# Editing a minibinder against an ascorbate-specific EIIA protein

An arginine, long and positively charged, sits in a loop near a patch of hydrophobic side chains on our target, the ascorbate-specific PTS system EIIA component from Clostridia. All structures and outcomes here are computed, and none is confirmed by experiment.

Target: MTRKLKLRCIMEFIKKHNIKTGVAAKDWREAIGKAGQVLLDEGSIEEEYVTQMIEAVQQLGPYIVIAPGIAFAHARPSDLVKKECLSMITLKHPVSFGAGENDPVYVVFAFGATDSTGHLEGLSEIIRFLEQEKNLEKLRAETDSETIYQLMNCK

Starting binder, 67 residues: QVSKEELRKILRKIAKAIIKSGKKYSERVLKILIRLLINQEFPEAIEYSDEELYEIFKEEWEKLEKQ

Modelled complex:
Amino acid sequence: MTRKLKLRCIMEFIKKHNIKTGVAAKDWREAIGKAGQVLLDEGSIEEEYVTQMIEAVQQLGPYIVIAPGIAFAHARPSDLVKKECLSMITLKHPVSFGAGENDPVYVVFAFGATDSTGHLEGLSEIIRFLEQEKNLEKLRAETDSETIYQLMNCK
Amino acid sequence: QVSKEELRKILRKIAKAIIKSGKKYSERVLKILIRLLINQEFPEAIEYSDEELYEIFKEEWEKLEKQ
């Protein structure tokens, strides 16, 4: 007679297939590349957008490591982004980005927007989510992609 | 050497976008957001600290509120 209430995802912040866990990467370039590859595989970005994300860090340093253990790869909005998109990988072994106290990195997001408005809104939503320490702790510890999907999308 | 006038123009543009959005952000979120947005538009902004960028951003924000 009793049914469990299922959590409902009213708005999908990140697609289930854009979450990959236990990803191996030798260094920060490979980590960004693999987070970007998820978006490339779903057809949301072109290959040059991944290059732009890596080049930005090479040129400017690891400003994308915005919280302890969390990197947020992105580049300028452009026609290289076919639709607004977000991916997330968890790293099998944490990777140094050269970010001092924020090193090492366990989680890499990759984000793309088609225009400046979507860029601002998307960045701000992700930063608000990550600002809460409990969310960071859960992401750093979690290895199950379905659990991460529920955490990110079902509030 | 970074042109402060150019930096200020970009920070004013960011402030306009945030005001237009109608959303409120904490100081910490604003500093992160400004850094992520400005470095792509004006790479030499890396020479400024997050505090320095935020102070210039606040000046531009306040000018926009007086209009």
């Amino acid at each position: 007679m009793t049914r469990k209430l299922k959590l409902r995802c009213i708005m999908e912040f990140i697609k289930k297939h854009n979450i990959k866990t236990g990803v191996a990467a030798k260094d920060w370039r490979e980590a960004i590349g693999k987070a970007g590859q998820v978006l490339l595989d779903e057809g949301s970005i072109e290959e040059e957008y991944v290059t732009q994300m890596i080049e930005a860090v090479q040129q400017l340093g690891p400003y994308i490591v915005i919280a302890p253990g969390i990197a947020f790869a992105h580049a300028r909005p452009s026609d290289l982004v076919k639709k607004e998109c977000l991916s997330m990988i968890t790293l099998k072994h944490p990777v140094s980005f050269g970010a001092g106290e924020n090193d090492p990195v366990y989680v890499v997001f990759a984000f793309g927007a088609t225009d400046s408005t979507g860029h601002l809104e998307g960045l701000s939503e992700i930063i608000r989510f990550l600002e809460q320490e409990k969310n960071l702790e859960k992401l750093r510890a979690e290895t199950d992609s379905e659990t991460i999907y529920q955490l990110m999308n079902c509030k | 050497q970074v042109s402060k006038e150019e930096l200020r123009k970009i920070l004013r543009k960011i402030a306009k976008a945030i005001i237009k959005s109608g959303k409120k952000y904490s100081e910490r979120v604003l500093k992160i957001l400004i850094r992520l947005l400005i470095n792509q538009e004006f790479p030499e902004a890396i020479e400024y600290s997050d505090e320095e960028l935020y102070e210039i951003f606040k000046e531009e924000w306040e000018k926009l509120e007086k209009q």

Each mutant is built on the baseline, the best design so far, and replaces it only by ranking higher. Target residues are marked as such; all others are the binder's.

## I to T at position 18, E to A at position 41

I18 in helix 1 touches target L120, and E41 in helix 2 salt-bridges target R76. Good idea or bad for binding?

Prediction: Neither, really. Binding holds steady.

T18 loses its contact, while A41 makes a backbone hydrogen bond with target R76. New packing by L36, Q40 and P43 may offset the losses.

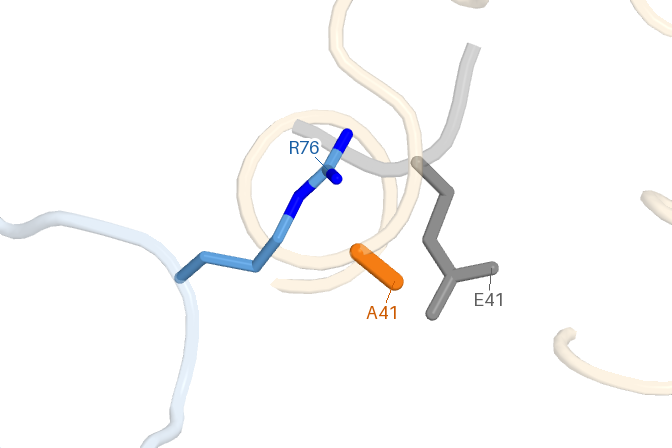
E to A at position 41 near target R76 (old side chain gray, new orange, target blue). Each close-up shows one of several predicted models, with close polar atoms joined by dashes; the text counts only contacts that most of the models share.

## L to Y at position 36, I to V at position 46

L36 in helix 2 contacts target Y63, I66, H74 and L123; I46 in helix 3 grazes target L60. Is this mutant a weaker or stronger partner?

Prediction: Weaker, it appears.

No reliable bound arrangement emerges. Tyrosine may be too bulky here, though either edit could be responsible.

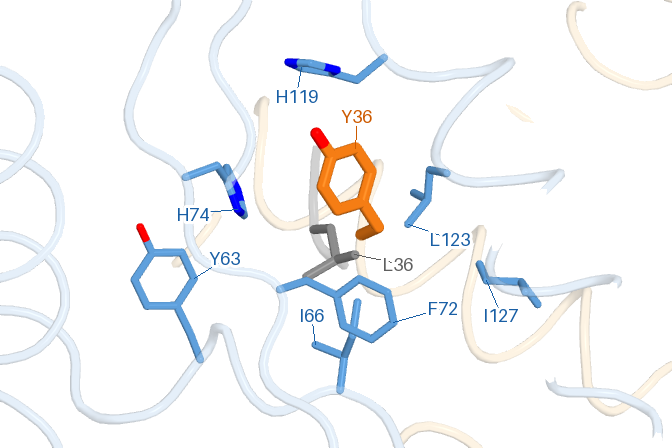
L to Y at position 36 among target Y63, I66, H74 and L123.

## K to P at position 23, K to R at position 24

In the loop, K23 skims target E125 and R128, and K24 has a backbone hydrogen bond with the latter. Does binding go down?

Prediction: No, it holds steady.

Both new residues merely brush target R128, suggesting that the hydrogen bond contributes little.

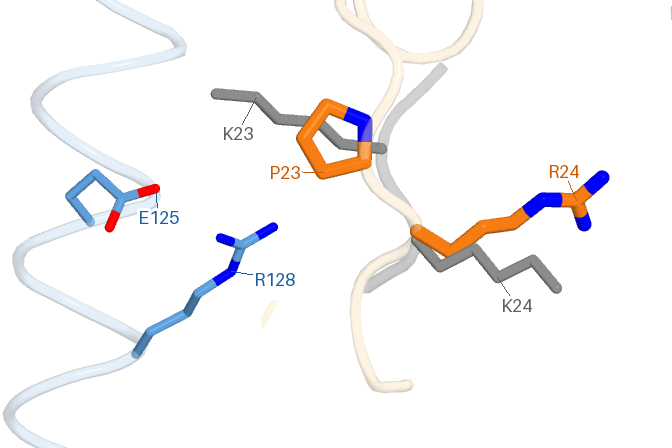
K to P at position 23 and K to R at 24, near target E125 and R128.

## N to T at position 39, E to Q at position 41

N39 in helix 2 rests against target L60 and Y63; E41 pairs with target R76. Is this an improvement on the baseline?

Prediction: Yes, an improvement. Both edits carry forward.

T39 still touches target Y63 and hydrogen-bonds to target H74. Q41 meets target P77 and S116, and K23 gains a salt bridge to target E121. Together these may outweigh the lost bridge.

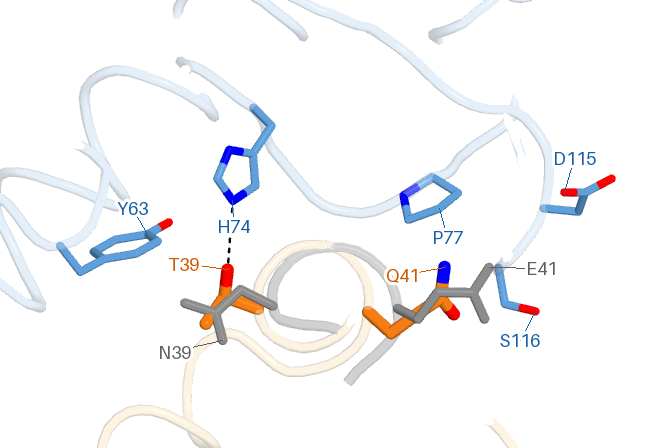
N to T at position 39 and E to Q at 41 near target H74 and P77, with the old binder overlaid on the new pose.

## Q to H at position 40

Q40 in helix 2 touches target H74, P77 and F111. Will histidine let the binder engage more strongly?

Prediction: Yes, more strongly. H40 joins the baseline.

It keeps those contacts, reaches target A113 and hydrogen-bonds to the backbone of target A75. Its flat, polar ring probably suits a site offering both packing and a backbone partner.

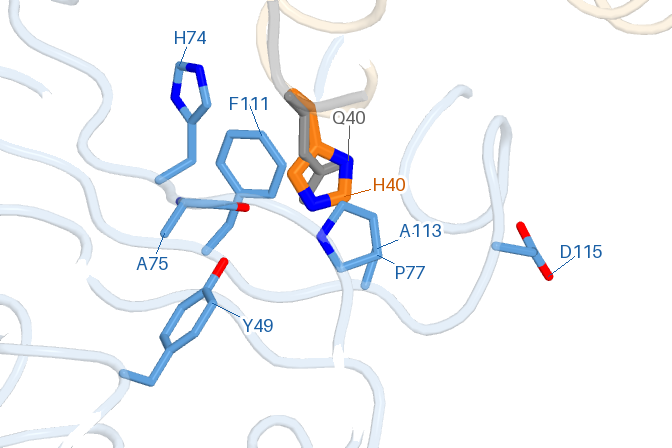
Q to H at position 40 among target H74, A75, P77, F111 and A113.

## E to N at position 44, I to M at position 46

In helix 3, E44 salt-bridges target R76, and I46 lies against target L60 and Y63. Good idea or bad?

Prediction: Bad idea; binding drops sharply.

Neutral N44 loses the bridge, and flexible M46 only grazes its partners. Either loss could explain the drop.

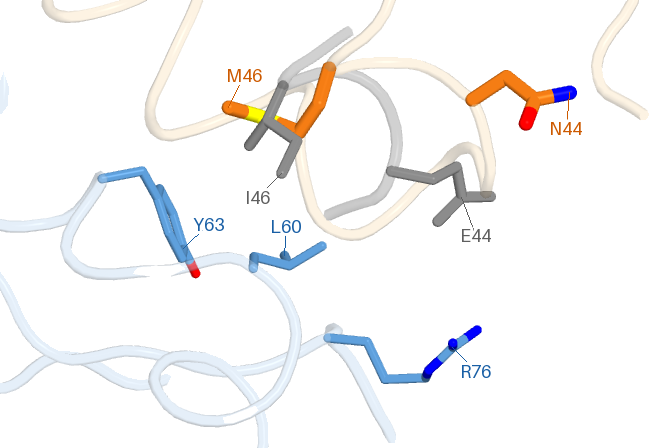
E to N at position 44 and I to M at 46, near target L60, Y63 and R76.

## S to L at position 21, P to V at position 43

S21 in helix 1 has no lasting contact; P43 in helix 3 leans on target R76. A weaker or stronger partner?

Prediction: Much weaker, it appears.

The mutant has no dependable pose, so contacts cannot explain why.

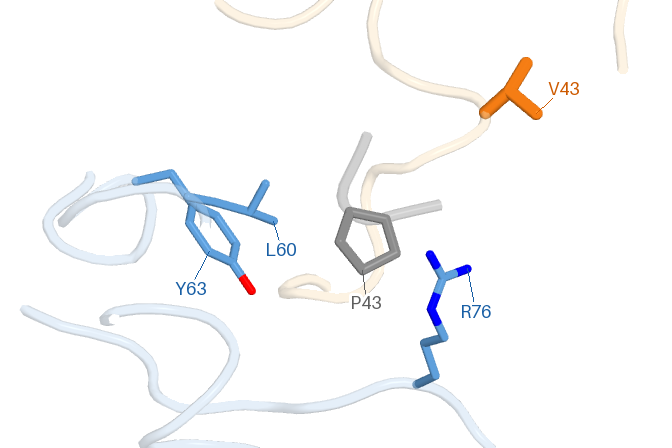
P to V at position 43, overlaid on the baseline pose near target L60, Y63 and R76.

## A to E at position 17

A17 in helix 1 just reaches target L120. If glutamate goes in, does binding go down?

Prediction: No, it holds steady.

E17 settles against target L120 as I18 lets go, perhaps an even trade.

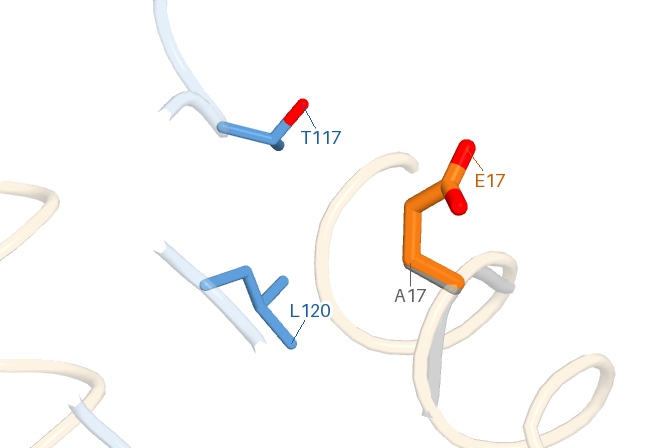
A to E at position 17 beside target T117 and L120.

## I to V at position 10, P to K at position 43

I10 in helix 1 touches target S116, and P43 touches target R76. Does this improve on the baseline?

Prediction: No, a large step backward.

V10 loses contact, K43 meets target L60, and the E44 salt bridge breaks. A positive lysine may be unwelcome near target R76, though its effect is not isolated.

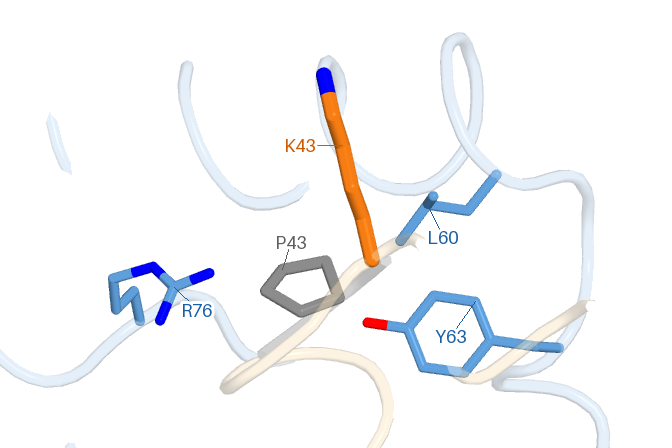
P to K at position 43 near target L60, Y63 and R76.

## L to I at position 36, T to N at position 39

L36 now contacts target F72, F111 and L123, while T39 hydrogen-bonds to target H74. Will this mutant engage more strongly?

Prediction: No, far less strongly.

I36 trades target L123 for target I66 and I127, and N39 lacks the hydrogen bond. That loss is a plausible cause, but this pair alone cannot settle it.

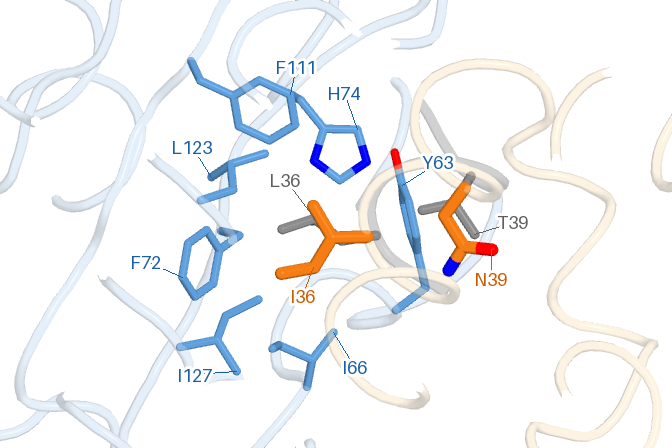
L to I at position 36 and T to N at 39, near target Y63, F72, H74 and F111.

## K to Q at position 24, P to R at position 43

K24 has its backbone hydrogen bond with target R128; P43 rests on target R76. Good idea or bad?

Prediction: Bad idea; binding falls steeply.

Q24 preserves the bond. R43 touches target A56 and L60 but brings positive charge close to target R76, so repulsion is a likely contributor.

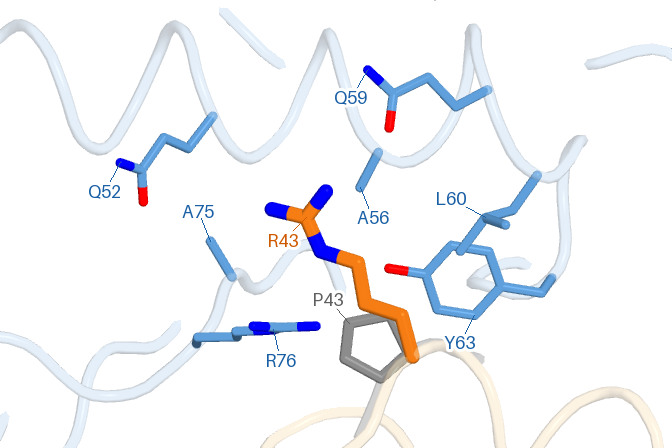
P to R at position 43 near target A56, L60 and R76.

## A to G at position 17

The methyl-bearing A17 grazes target L120. Does glycine make a weaker or stronger partner?

Prediction: Apparently neither.

G17 grazes the same residue, so the methyl group seems dispensable.

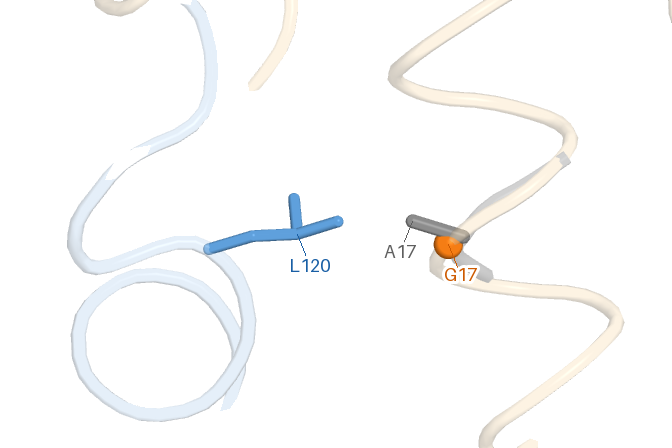
A to G at position 17 beside target L120.

## L to F at position 36, F to I at position 42

L36 sits against target F72, F111 and L123; loop residue F42 brushes target R76. Does binding go down?

Prediction: Yes, it drops a long way.

F36 adds target H74 and I42 keeps its light touch, but I10, Y25 and L37 lose contacts. The larger ring may shift the binder, although the edit at 42 could also matter.

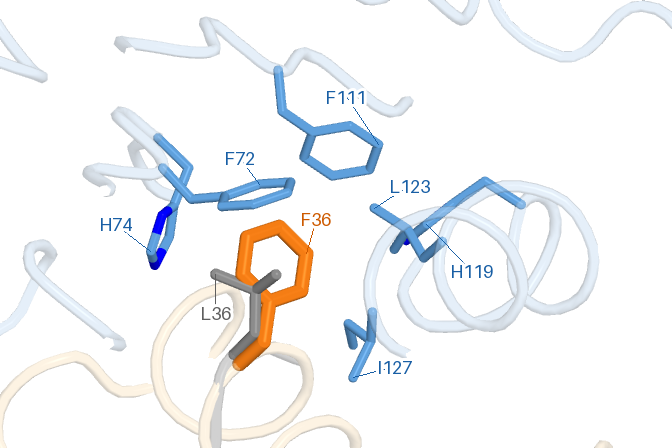
L to F at position 36 among target F72, H74, F111 and L123.

## E to L at position 44, I to L at position 46

E44 pairs with target R76, and I46 covers target L60 and Y63. Is this mutant an improvement?

Prediction: No, a large step backward.

L44 cannot form a salt bridge, and L46 retains only target L60. Again, lost charge pairing and reduced packing may both contribute.

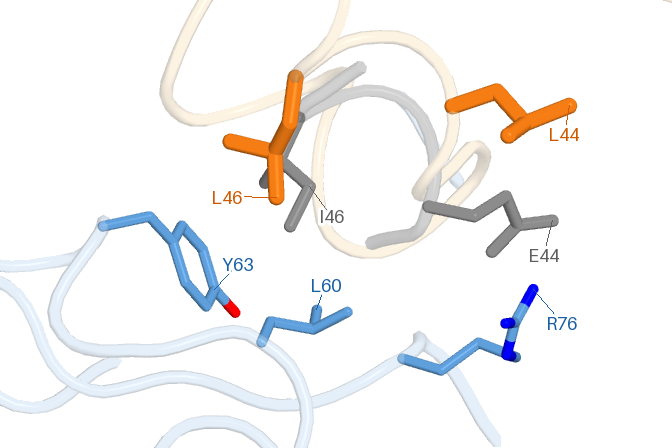
E to L at position 44 and I to L at 46, near target L60, Y63 and R76.

## S to L at position 21

S21 has no regular partner on the target. Will leucine alone let the binder engage more strongly?

Prediction: No, about as strongly.

L21 reaches target L120 and E121 without evident benefit. Its neutrality points to valine at 43 as the problem in the earlier pair, perhaps because proline's rigid ring helps position helix 3.

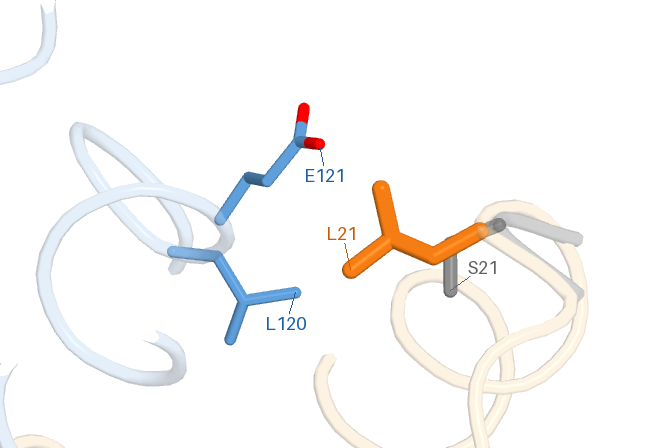
S to L at position 21 beside target L120 and E121.

## A to G at position 17, L to I at position 36

A17 skims target L120; L36 contacts target F72, F111 and L123. Good idea or bad?

Prediction: Good idea, affinity rises. Both edits enter the baseline.

I36 spans target I66, F72, F111 and I127. Since G17 alone is neutral, isoleucine probably supplies the gain, its branching better fitting this hydrophobic patch. That also implicates N39 in the earlier I36 mutant's decline.

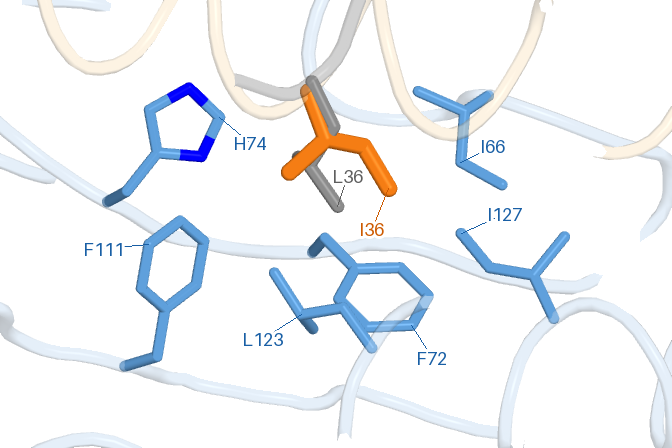
L to I at position 36 among target I66, F72, F111 and I127.

## K to S at position 23, P to Y at position 43

K23 now salt-bridges target E121 and E125, while P43 touches target R76. A weaker or stronger partner?

Prediction: Far weaker, it appears.

S23 loses both bridges. Y43 contacts target A56, L60, Y63 and R76, hydrogen-bonding to that arginine's backbone. These additions apparently cannot make up for losing the lysine, the proline or both.

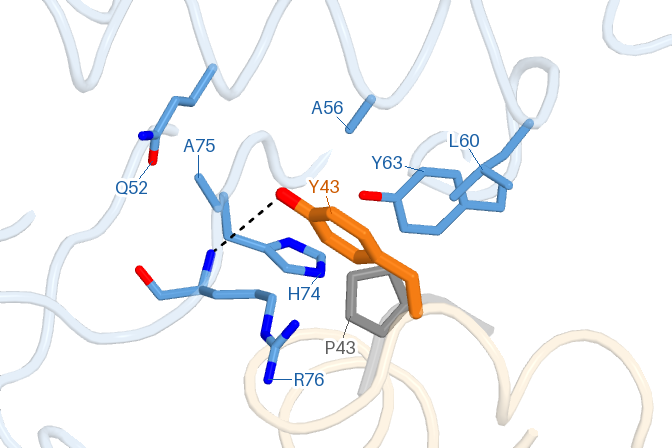
P to Y at position 43 among target A56, L60, Y63 and R76.

## R to F at position 28, L to P at position 33

In helix 2, R28 touches target E131, and L33 lies along target L120, L123, S124 and I127. Does binding go down?

Prediction: Yes, it drops greatly.

F28 keeps its contact, but P33 loses target L120, and I36 loses target I127. Proline lacks a backbone hydrogen-bond donor and may distort the helix.

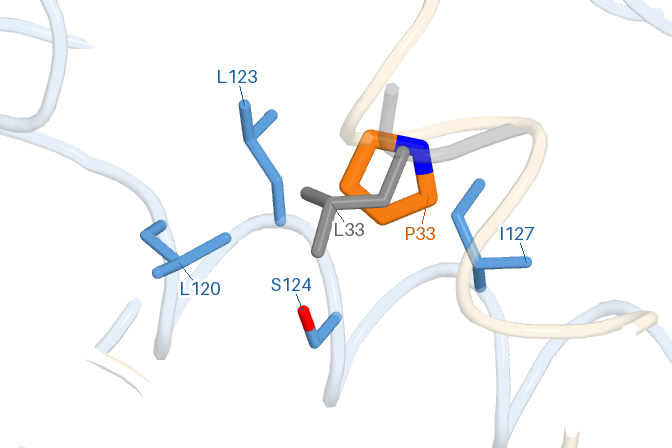
L to P at position 33 near target L120, L123, S124 and I127.

## What this target wants

The best design carries G17, I36, T39, H40 and Q41. Its interface is confidently modelled, and it is predicted to bind far better than the start.

Final binder: QVSKEELRKILRKIAKGIIKSGKKYSERVLKILIRILITHQFPEAIEYSDEELYEIFKEEWEKLEKQ

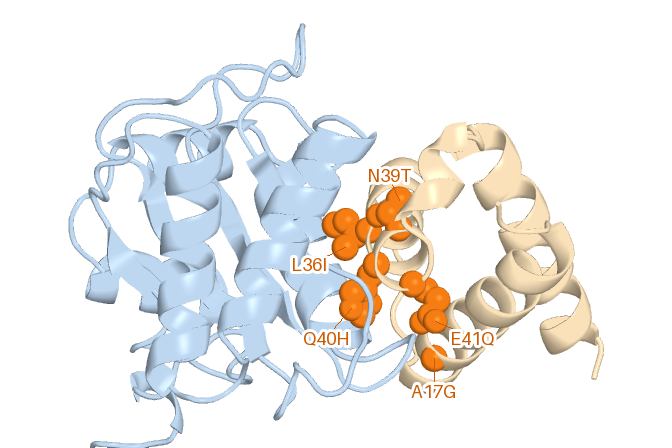
The final complex, target pale blue and binder pale orange, with changed side chains as orange spheres.

The predictions favor an interface built on helix 2. Aliphatic I32, L33, I36 and L37 cover the hydrophobic patch around target I66, F72, F111, L123 and I127, with isoleucine preferred at 36. Beside them belong side chains that both pack and hydrogen-bond: T39 for target H74, and H40 for the backbone of target A75.

At the edges, they favor P43 and acidic E44 at target R76, I46 against target L60 and Y63, and basic K23 facing target E121 and E125, though this evidence comes from paired edits. Positions 17 and 21 tolerate the substitutions tried.

With the same caution about pairs, the predictions argue against aromatic rings at 36, asparagine at 39, proline at 33, removing the charge at 44, and replacing P43, whether with a hydrophobic residue or a positive one.